Ranking nanobody variants against thioredoxin

The thioredoxin surface covered by this nanobody brought together a helix near each end of the chain, the strands lying between them and the adjoining loops. It offered a mixture of hydrophobic side chains, charged groups and exposed backbone. All structures and binding effects described here were predicted by computation, and none is an experimental result.

The target sequence: MDLTTLKNLIASETGVAVYFSAPNCGVCHALRPKIEELFSEKFPSVKFVHVQIDKSPGISGEYSVFSAPTLLVFFEGKEFLRKVRLMSIQELQGTIARPYKMLF

The starting nanobody sequence: EVQLVESGGGLVQPGGSLRLSCAASGFTFSEYFMSWVRQAPGKGLEWIGRITRKGITKYNPSLKSLVTISRDNSKNTLYLQMNSLRAEDTATYYCATRIILGSGGDVKVYWGQGTTVTVSS

In silico complex, binder last:
């Protein structure tokens, strides 16, 4: 996915989640399926996007993503949540649930 | 203070057209999705559609052929063009925006006072 496509998605959708990973990041690999499951099961109306930092350096720069894993959540085109390196599924679910319920 | 002020309502004959305006202030208009909603006398709220920051629209399928939403970010103004108006389009028309408050994720909906459209033969 290129930067223009991602910017357009974020600008046009009610909710977008972007998961940033890096090559050789064991934590990124282990966490990804859990994050994907959280969104598919609890927040299915949020569009989920995976970005590999090394393959999309323009995207990382645009969104100021300096390390992996990073999860960004946008609601109505505005950044709502940014979790860097350490994140729990339970905390993510609790934080996202209220705006999700009110917007969808 | 967020303010939304609708205007352009009035009496119109069936088959006629009307353009409503929503003047916005107290927030950075160009950064927010905007919506139109209407309420016919004695009925609930009916969503008309919304427009994104970049002008991409989504409409209530039952109204899609009758309405067009646009915005002029340089004038902080939202528009609703209505065509081929019928008696059932008689309603108070409101513009609205949703603003997510802080990291707690509360959403506050801001409404205008509405502008009334009456379609009468």
């Amino acid at each position: 996915m290129d930067l223009t496509t991602l910017k357009n998605l974020i600008a046009s959708e009610t909710g977008v989640a972007v998961y940033f990973s890096a090559p050789n990041c064991g934590v990124c690999h282990a966490l990804r399926p859990k994050i994907e499951e959280l969104f598919s099961e609890k927040f299915p109306s949020v569009k989920f996007v995976h970005v590999q930092i090394d393959k999309s350096p323009g995207i990382s720069g645009e969104y100021s993503v300096f390390s992996a894993p990073t999860l960004l959540v946008f609601f109505e085109g505005k950044e709502f949540l940014r979790k860097v390196r350490l994140m729990s599924i339970q905390e993510l679910q609790g934080t996202i649930a209220r705006p999700y319920k009110m917007l969808f | 203070e967020v303010q939304l002020v609708e205007s352009g309502g009035g009496l119109v004959q069936p088959g006629g057209s009307l353009r409503l305006s929503c003047a916005a202030s107290g927030f950075t208009f160009s950064e927010y999705f905007m919506s139109w909603v209407r309420q016919a006398p004695g009925k609930g709220l009916e969503w008309i559609g919304r427009i994104t920051r970049k002008g991409i629209t989504k409409y209530n399928p039952s109204l899609k052929s009758l309405v067009t939403i646009s915005r002029d970010n340089s004038k902080n103004t939202l528009y609703l063009q209505m065509n081929s108006l019928r008696a059932e389009d008689t309603a108070t028309y409101y513009c609205a925006t949703r603003i997510i408050l802080g990291s707690g994720g509360d959403v506050k909906v801001y409404w205008g006072q509405g502008t009334t459209v009456t379609v009468s033969s």

Numbering is sequential along each chain, with no antibody scheme applied, and both chains happen to have an Arg98. The binder met the target through all three of its binding loops, CDR1, CDR2 and CDR3. Each trial made one mutation in the incumbent, the best design up to that point, and was judged against it.

In trial 1, methionine in place of Phe33 in the binder's CDR1 reduced predicted binding. The phenylalanine had rested against target Glu13 and Glu76, whereas the variant could not be placed reliably. Methionine is also hydrophobic, so the flat, rigid shape of the ring may have mattered.

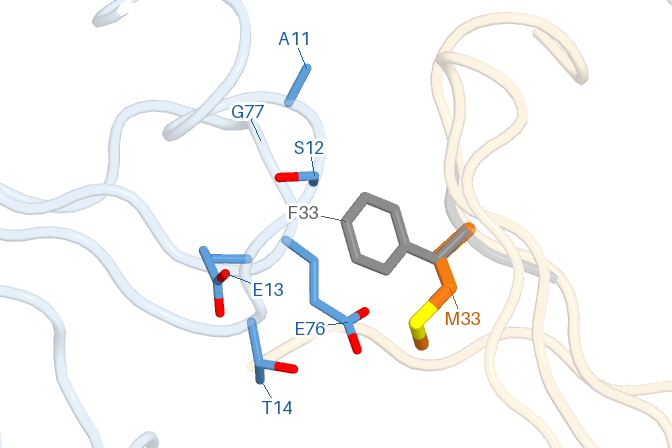
Methionine in place of Phe33, overlaid on the earlier pose near target Glu13 and Glu76, with the old side chain gray, the new one orange and target residues blue. Dashes in these pictures mark polar contacts in a single prediction; the text follows the consensus of the predictions, so the two can differ.

Trial 2 put glutamine in place of Gly105 in CDR3, and the variant ranked lower. Glycine had only grazed target Phe80, Arg98, Pro99 and Met102. No dependable structure emerged for the variant, but glycine permits tight turns and close approaches that a larger residue might have prevented.

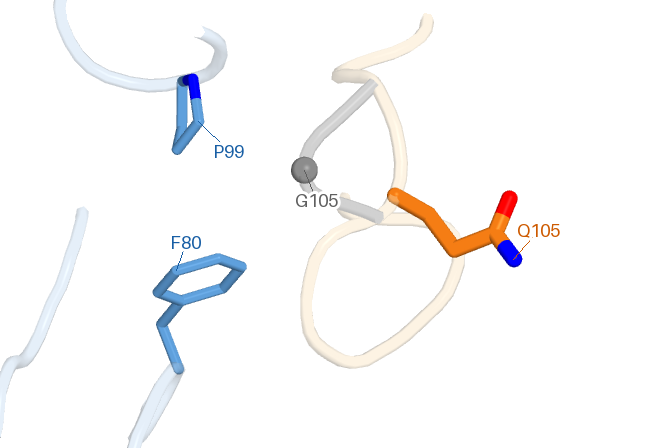
Glutamine in place of Gly105, overlaid on the earlier pose beside target Phe80 and Pro99.

Phenylalanine in place of Val107, in trial 3, was predicted to destabilize the complex. This CDR3 valine had nestled against target Met102 and Leu103. The variant's position was uncertain, though a plausible reading is that an aromatic ring was too bulky for a patch suited to a compact hydrophobic group.

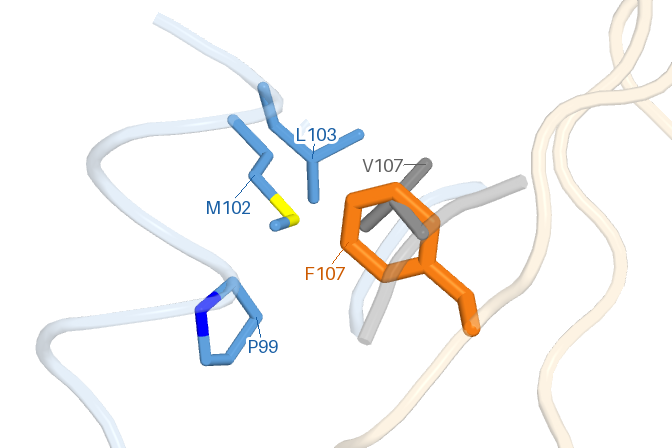
Phenylalanine in place of Val107, with target Pro99, Met102 and Leu103.

With threonine in place of Tyr32 in trial 4, the modelled interface deteriorated. The CDR1 tyrosine had lain against target Lys78, and aromatic rings make good partners for the long lysine side chain. Threonine probably lacked the reach to do the same, although its contacts could not be established.

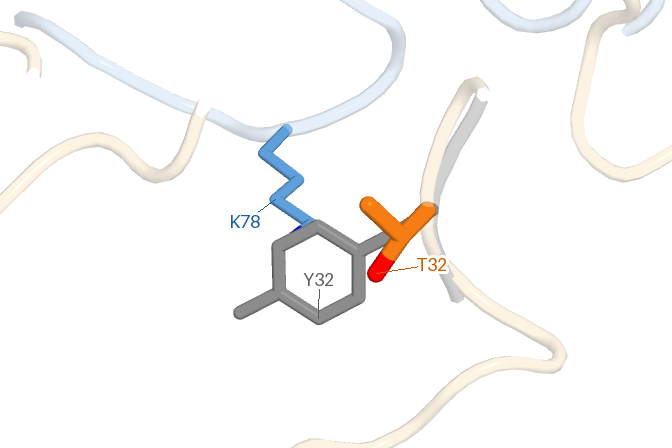
Threonine in place of Tyr32, next to target Lys78.

Trial 5, leucine in place of Thr52 in CDR2, was inferior by the score, leaving the starting design as the incumbent. Threonine had sat against target Ser12. The prediction gave no trustworthy arrangement with leucine, whose longer side chain may not have fitted so close to the target helix.

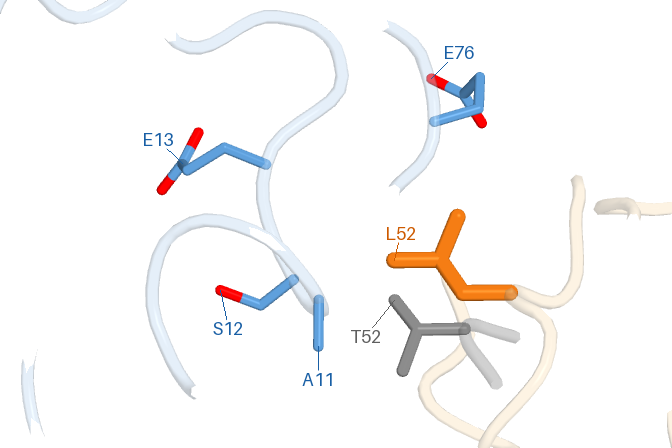
Leucine in place of Thr52, with target Ala11, Ser12, Glu13 and Glu76.

Trial 6, alanine in place of Thr52, greatly improved predicted binding, and this variant became the incumbent. Alanine lay against target Ser12 just as threonine had, so the contact alone did not explain the gain. Together with the leucine result, it suggested a cramped spot where a smaller side chain let CDR2 settle more comfortably.

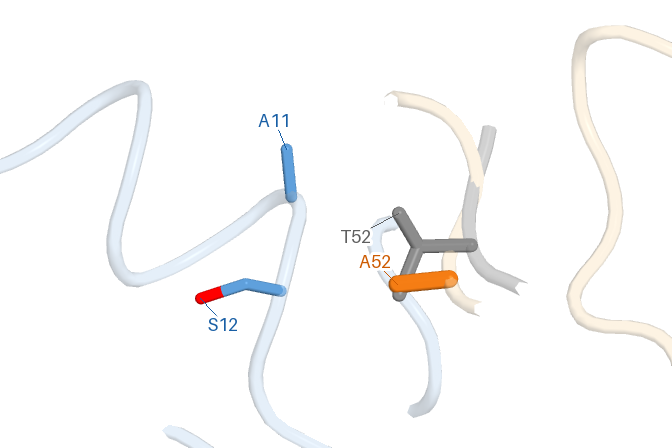
Alanine in place of Thr52, beside target Ala11 and Ser12.

In trial 7, arginine in place of Phe33 ranked far lower. In the incumbent, the ring contacted target Ala11, Ser12, Glu13 and Glu76. A positive charge might seem a natural partner for those glutamates, yet the variant had no convincing docked arrangement. Charge apparently could not substitute for the ring's packing.

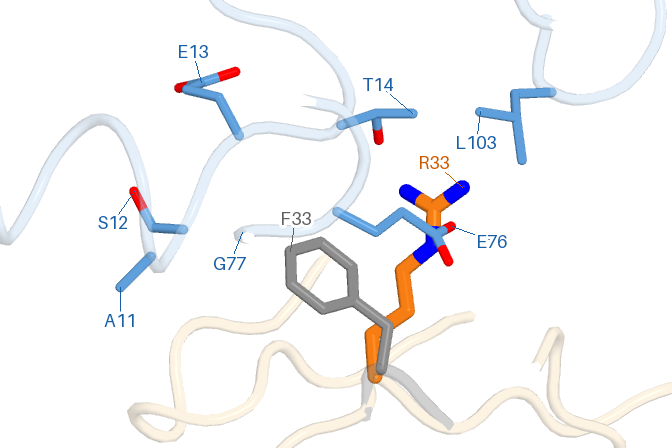
Arginine in place of Phe33, overlaid on the earlier pose near target Ala11, Ser12, Glu13 and Glu76.

Lysine in place of Asp106 in CDR3 reduced predicted binding in trial 8. The aspartate had both touched target Arg98 and formed a salt bridge with it. Lysine stayed in contact but lost the bridge, suggesting that the negative charge counted for more than simply filling the space.

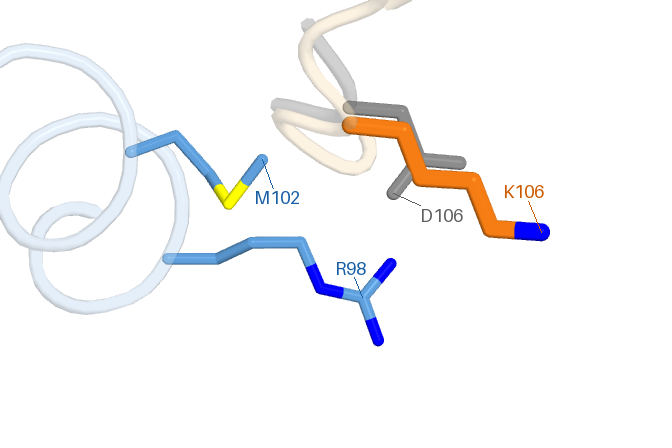
Lysine in place of Asp106, with target Arg98 and Met102.

Trial 9 introduced tyrosine in place of Arg50 in CDR2, and the modelled interface deteriorated. Both residues formed a hydrogen bond to the backbone of target Ser12, so the local contact offered no explanation. Elsewhere, binder Arg53 now lay near target Lys78, and repulsion between these positive charges may have contributed.

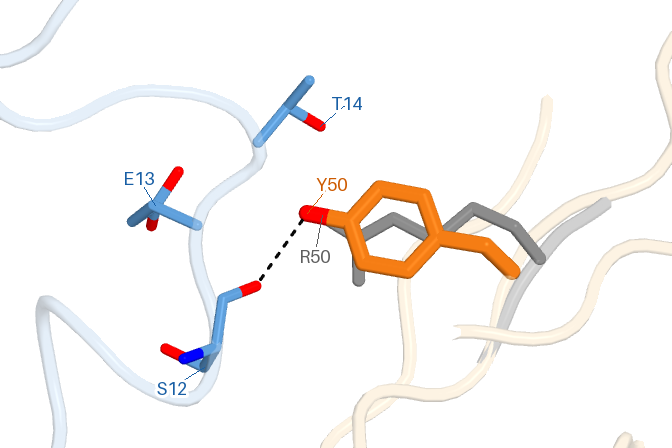
Tyrosine in place of Arg50, near target Ser12, Glu13 and Thr14.

Glycine in place of Asp106, in trial 10, was inferior by the score. The packing and salt bridge with target Arg98 disappeared, leaving only a faint contact with target Phe80, and binder Arg53 again approached target Lys78. As with lysine at this position, the missing charge pair was the likeliest cost.

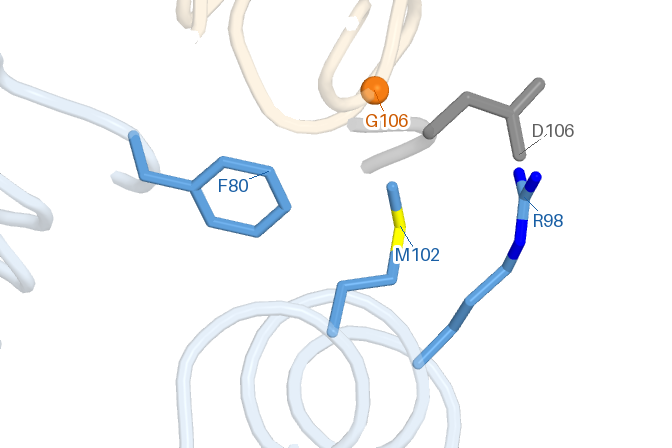
Glycine in place of Asp106, with target Phe80, Arg98 and Met102.

In trial 11, asparagine in place of the binder's Arg98 was predicted to destabilize the complex severely. This CDR3 arginine had made a salt bridge with target Glu76 while lying against target Leu103 and hydrogen bonding to its backbone. The variant's placement was unresolved, but a short, neutral side chain seemed unlikely to link both sites.

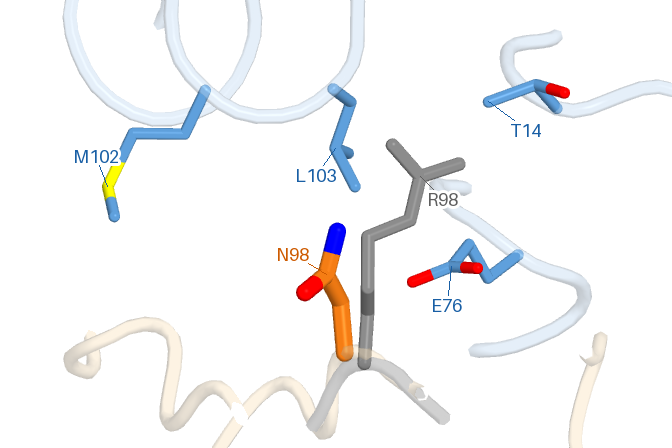
Asparagine in place of binder Arg98, with target Thr14, Glu76, Met102 and Leu103.

With isoleucine in place of Arg53 in trial 12, the modelled interface improved, and this CDR2 mutation was carried forward alongside Ala52. Arginine had hydrogen bonded to the backbone of target Gly77, whereas isoleucine bonded through its own backbone to that of target Ala11. Since this bond used no side-chain atoms, isoleucine may have helped by favoring a different seating of the loop. It also removed the charge that had strayed near target Lys78 in trials 9 and 10.

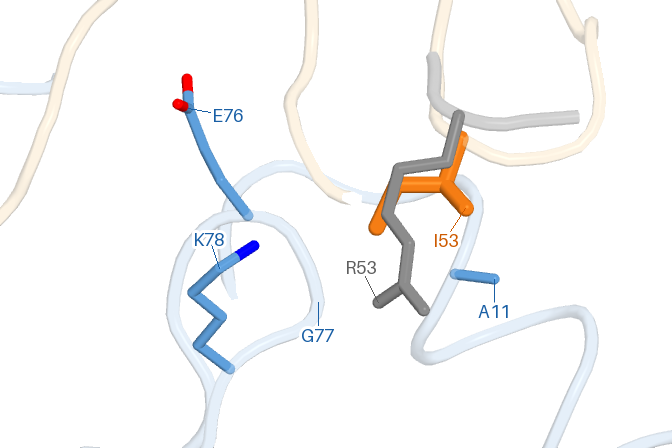
Isoleucine in place of Arg53, with target Ala11, Glu76, Gly77 and Lys78.

Asparagine in place of Gly105 sharply reduced predicted binding in trial 13. Of glycine's light contacts with target Phe80, Arg98, Pro99 and Met102, only that with Phe80 remained. Binder Arg98 lost its hydrogen bond to target Leu103, and binder Ile100 and Val107 stopped packing against that leucine. A new salt bridge from binder Glu31 to target Lys78 did not compensate. The added side chain appeared to have unseated much of CDR3.

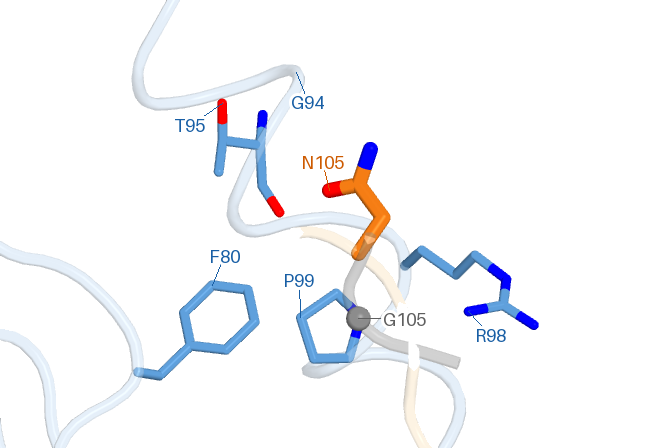
Asparagine in place of Gly105, with target Phe80, Gly94, Thr95, Arg98 and Pro99.

Trial 14 repeated glycine in place of Asp106, now with Ile53 present, and the variant again ranked lower. The salt bridge and packing with target Arg98 dwindled to a glancing contact. Because binder Arg53 was gone, its repulsion could not account for this result, which strengthened the case that the aspartate itself mattered.

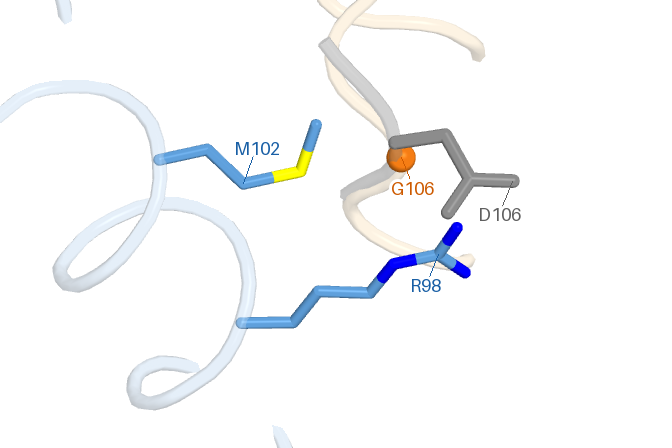
Glycine in place of Asp106, beside target Arg98 and Met102.

Aspartate in place of Phe33, in trial 15, was far inferior by the score. Where the ring had spanned target Ala11, Ser12, Glu13 and Glu76, no contacts could be assigned with confidence. The glutamates may have repelled aspartate, but neutral, positive and negative replacements had all ranked lower, pointing to loss of the ring as the shared cause.

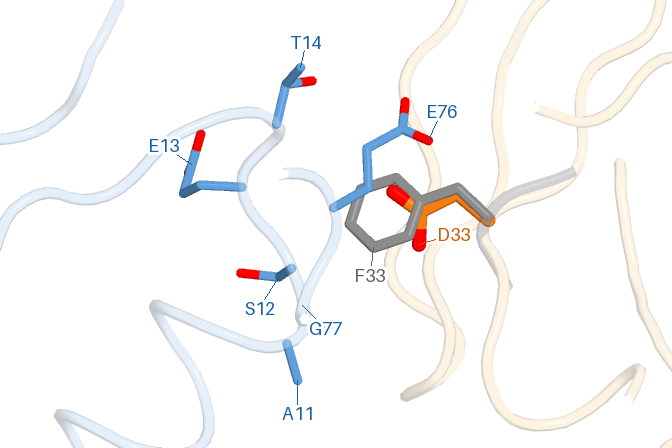
Aspartate in place of Phe33, overlaid on the earlier pose near target Ala11, Ser12, Glu13 and Glu76.

Trial 16 put lysine in place of Gly105, and the modelled interface deteriorated greatly. Like asparagine, lysine kept only a slight touch on target Phe80. Binder Arg98 lost its hydrogen bond to target Leu103, and binder Ile100 came away from target Phe75 and Leu103. New contacts did form: binder Glu31 made a salt bridge with target Lys78, binder Arg98 pressed against target Glu76, and the backbones of binder Gly104 and target Phe80 shared a hydrogen bond. These were apparently a poor exchange for the CDR3 fit that glycine allowed.

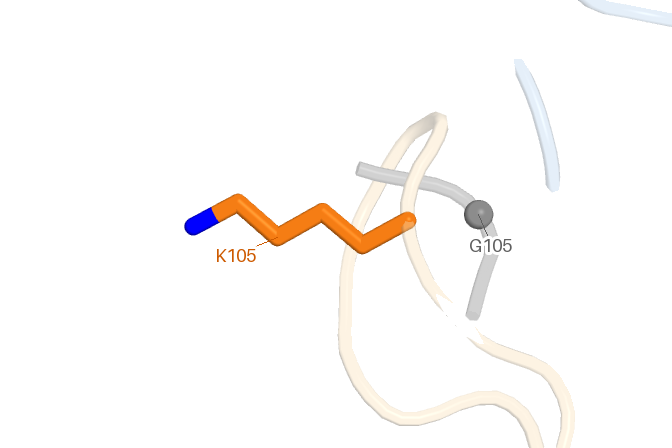
Lysine in place of Gly105, with the old binder overlaid on the new pose and no target residue near enough to be drawn.

In trial 17, asparagine in place of Lys54 in CDR2 was predicted to stabilize the complex, and it joined Ala52 and Ile53 in the incumbent. Lysine had hydrogen bonded to target Asn8 and leaned on target Ala11. Asparagine gave up that bond but lay against both Ala11 and Ser12, suggesting that a compact fit at the end of the helix outweighed the longer reach.

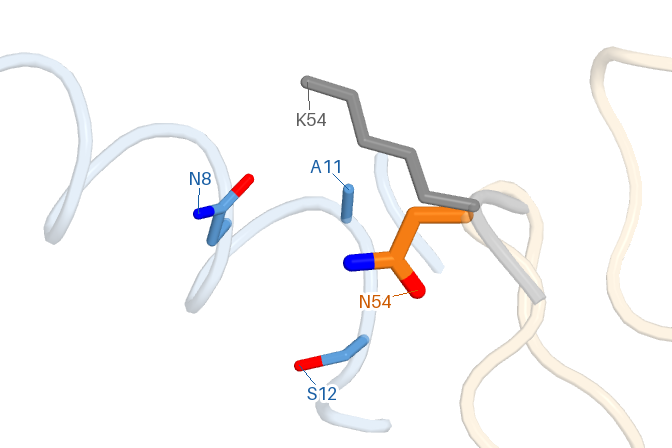
Asparagine in place of Lys54, with target Asn8, Ala11 and Ser12.

Methionine in place of Asn54 reduced predicted binding in trial 18. Close contact with target Ala11 and Ser12 gave way to a light brush against target Asn8 and Ala11. Methionine, like lysine, is long and flexible, and it probably suited this spot less well than the shorter amide.

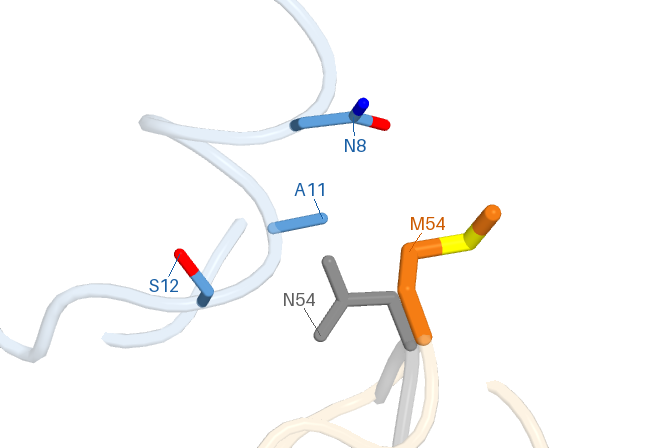
Methionine in place of Asn54, near target Asn8, Ala11 and Ser12.

The best design overall was therefore that of trial 17, with alanine in place of Thr52, isoleucine in place of Arg53 and asparagine in place of Lys54. It ranked far higher than the start, and its interface was predicted with confidence.

Its sequence: EVQLVESGGGLVQPGGSLRLSCAASGFTFSEYFMSWVRQAPGKGLEWIGRIAINGITKYNPSLKSLVTISRDNSKNTLYLQMNSLRAEDTATYYCATRIILGSGGDVKVYWGQGTTVTVSS

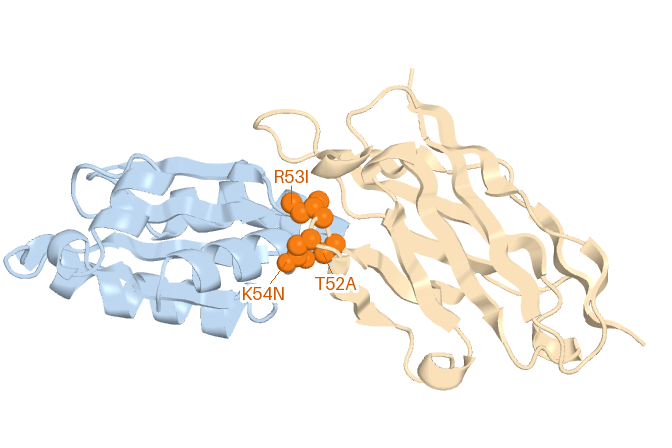
The whole final complex, with thioredoxin pale blue, the nanobody pale orange and the side chains that differ from the start as orange spheres.

Against target Ala11 and Ser12, the predictions favored a closely fitting CDR2: a very small side chain at binder position 52, isoleucine over arginine at 53, and compact asparagine over longer residues at 54. Binder Arg50 was preferred to tyrosine beside the same helix. In CDR1 they favored aromatic rings, with Tyr32 against target Lys78 and Phe33 across target Ala11, Ser12, Glu13 and Glu76.

In CDR3, they favored Arg98 linking target Glu76 and Leu103, acidic Asp106 facing target Arg98, compact hydrophobic Val107 against target Met102 and Leu103, and glycine at 105 despite its sparse contacts. The final model also had binder Ile100 against target Phe75 and Phe80, binder Ile56 against target Ser12, and binder Lys58 paired with target Glu13, though no trial varied these. The changes to avoid, by these predictions, were adding bulk at binder position 52 or 107, giving 105 a side chain, removing either CDR1 ring, and breaking either CDR3 salt bridge.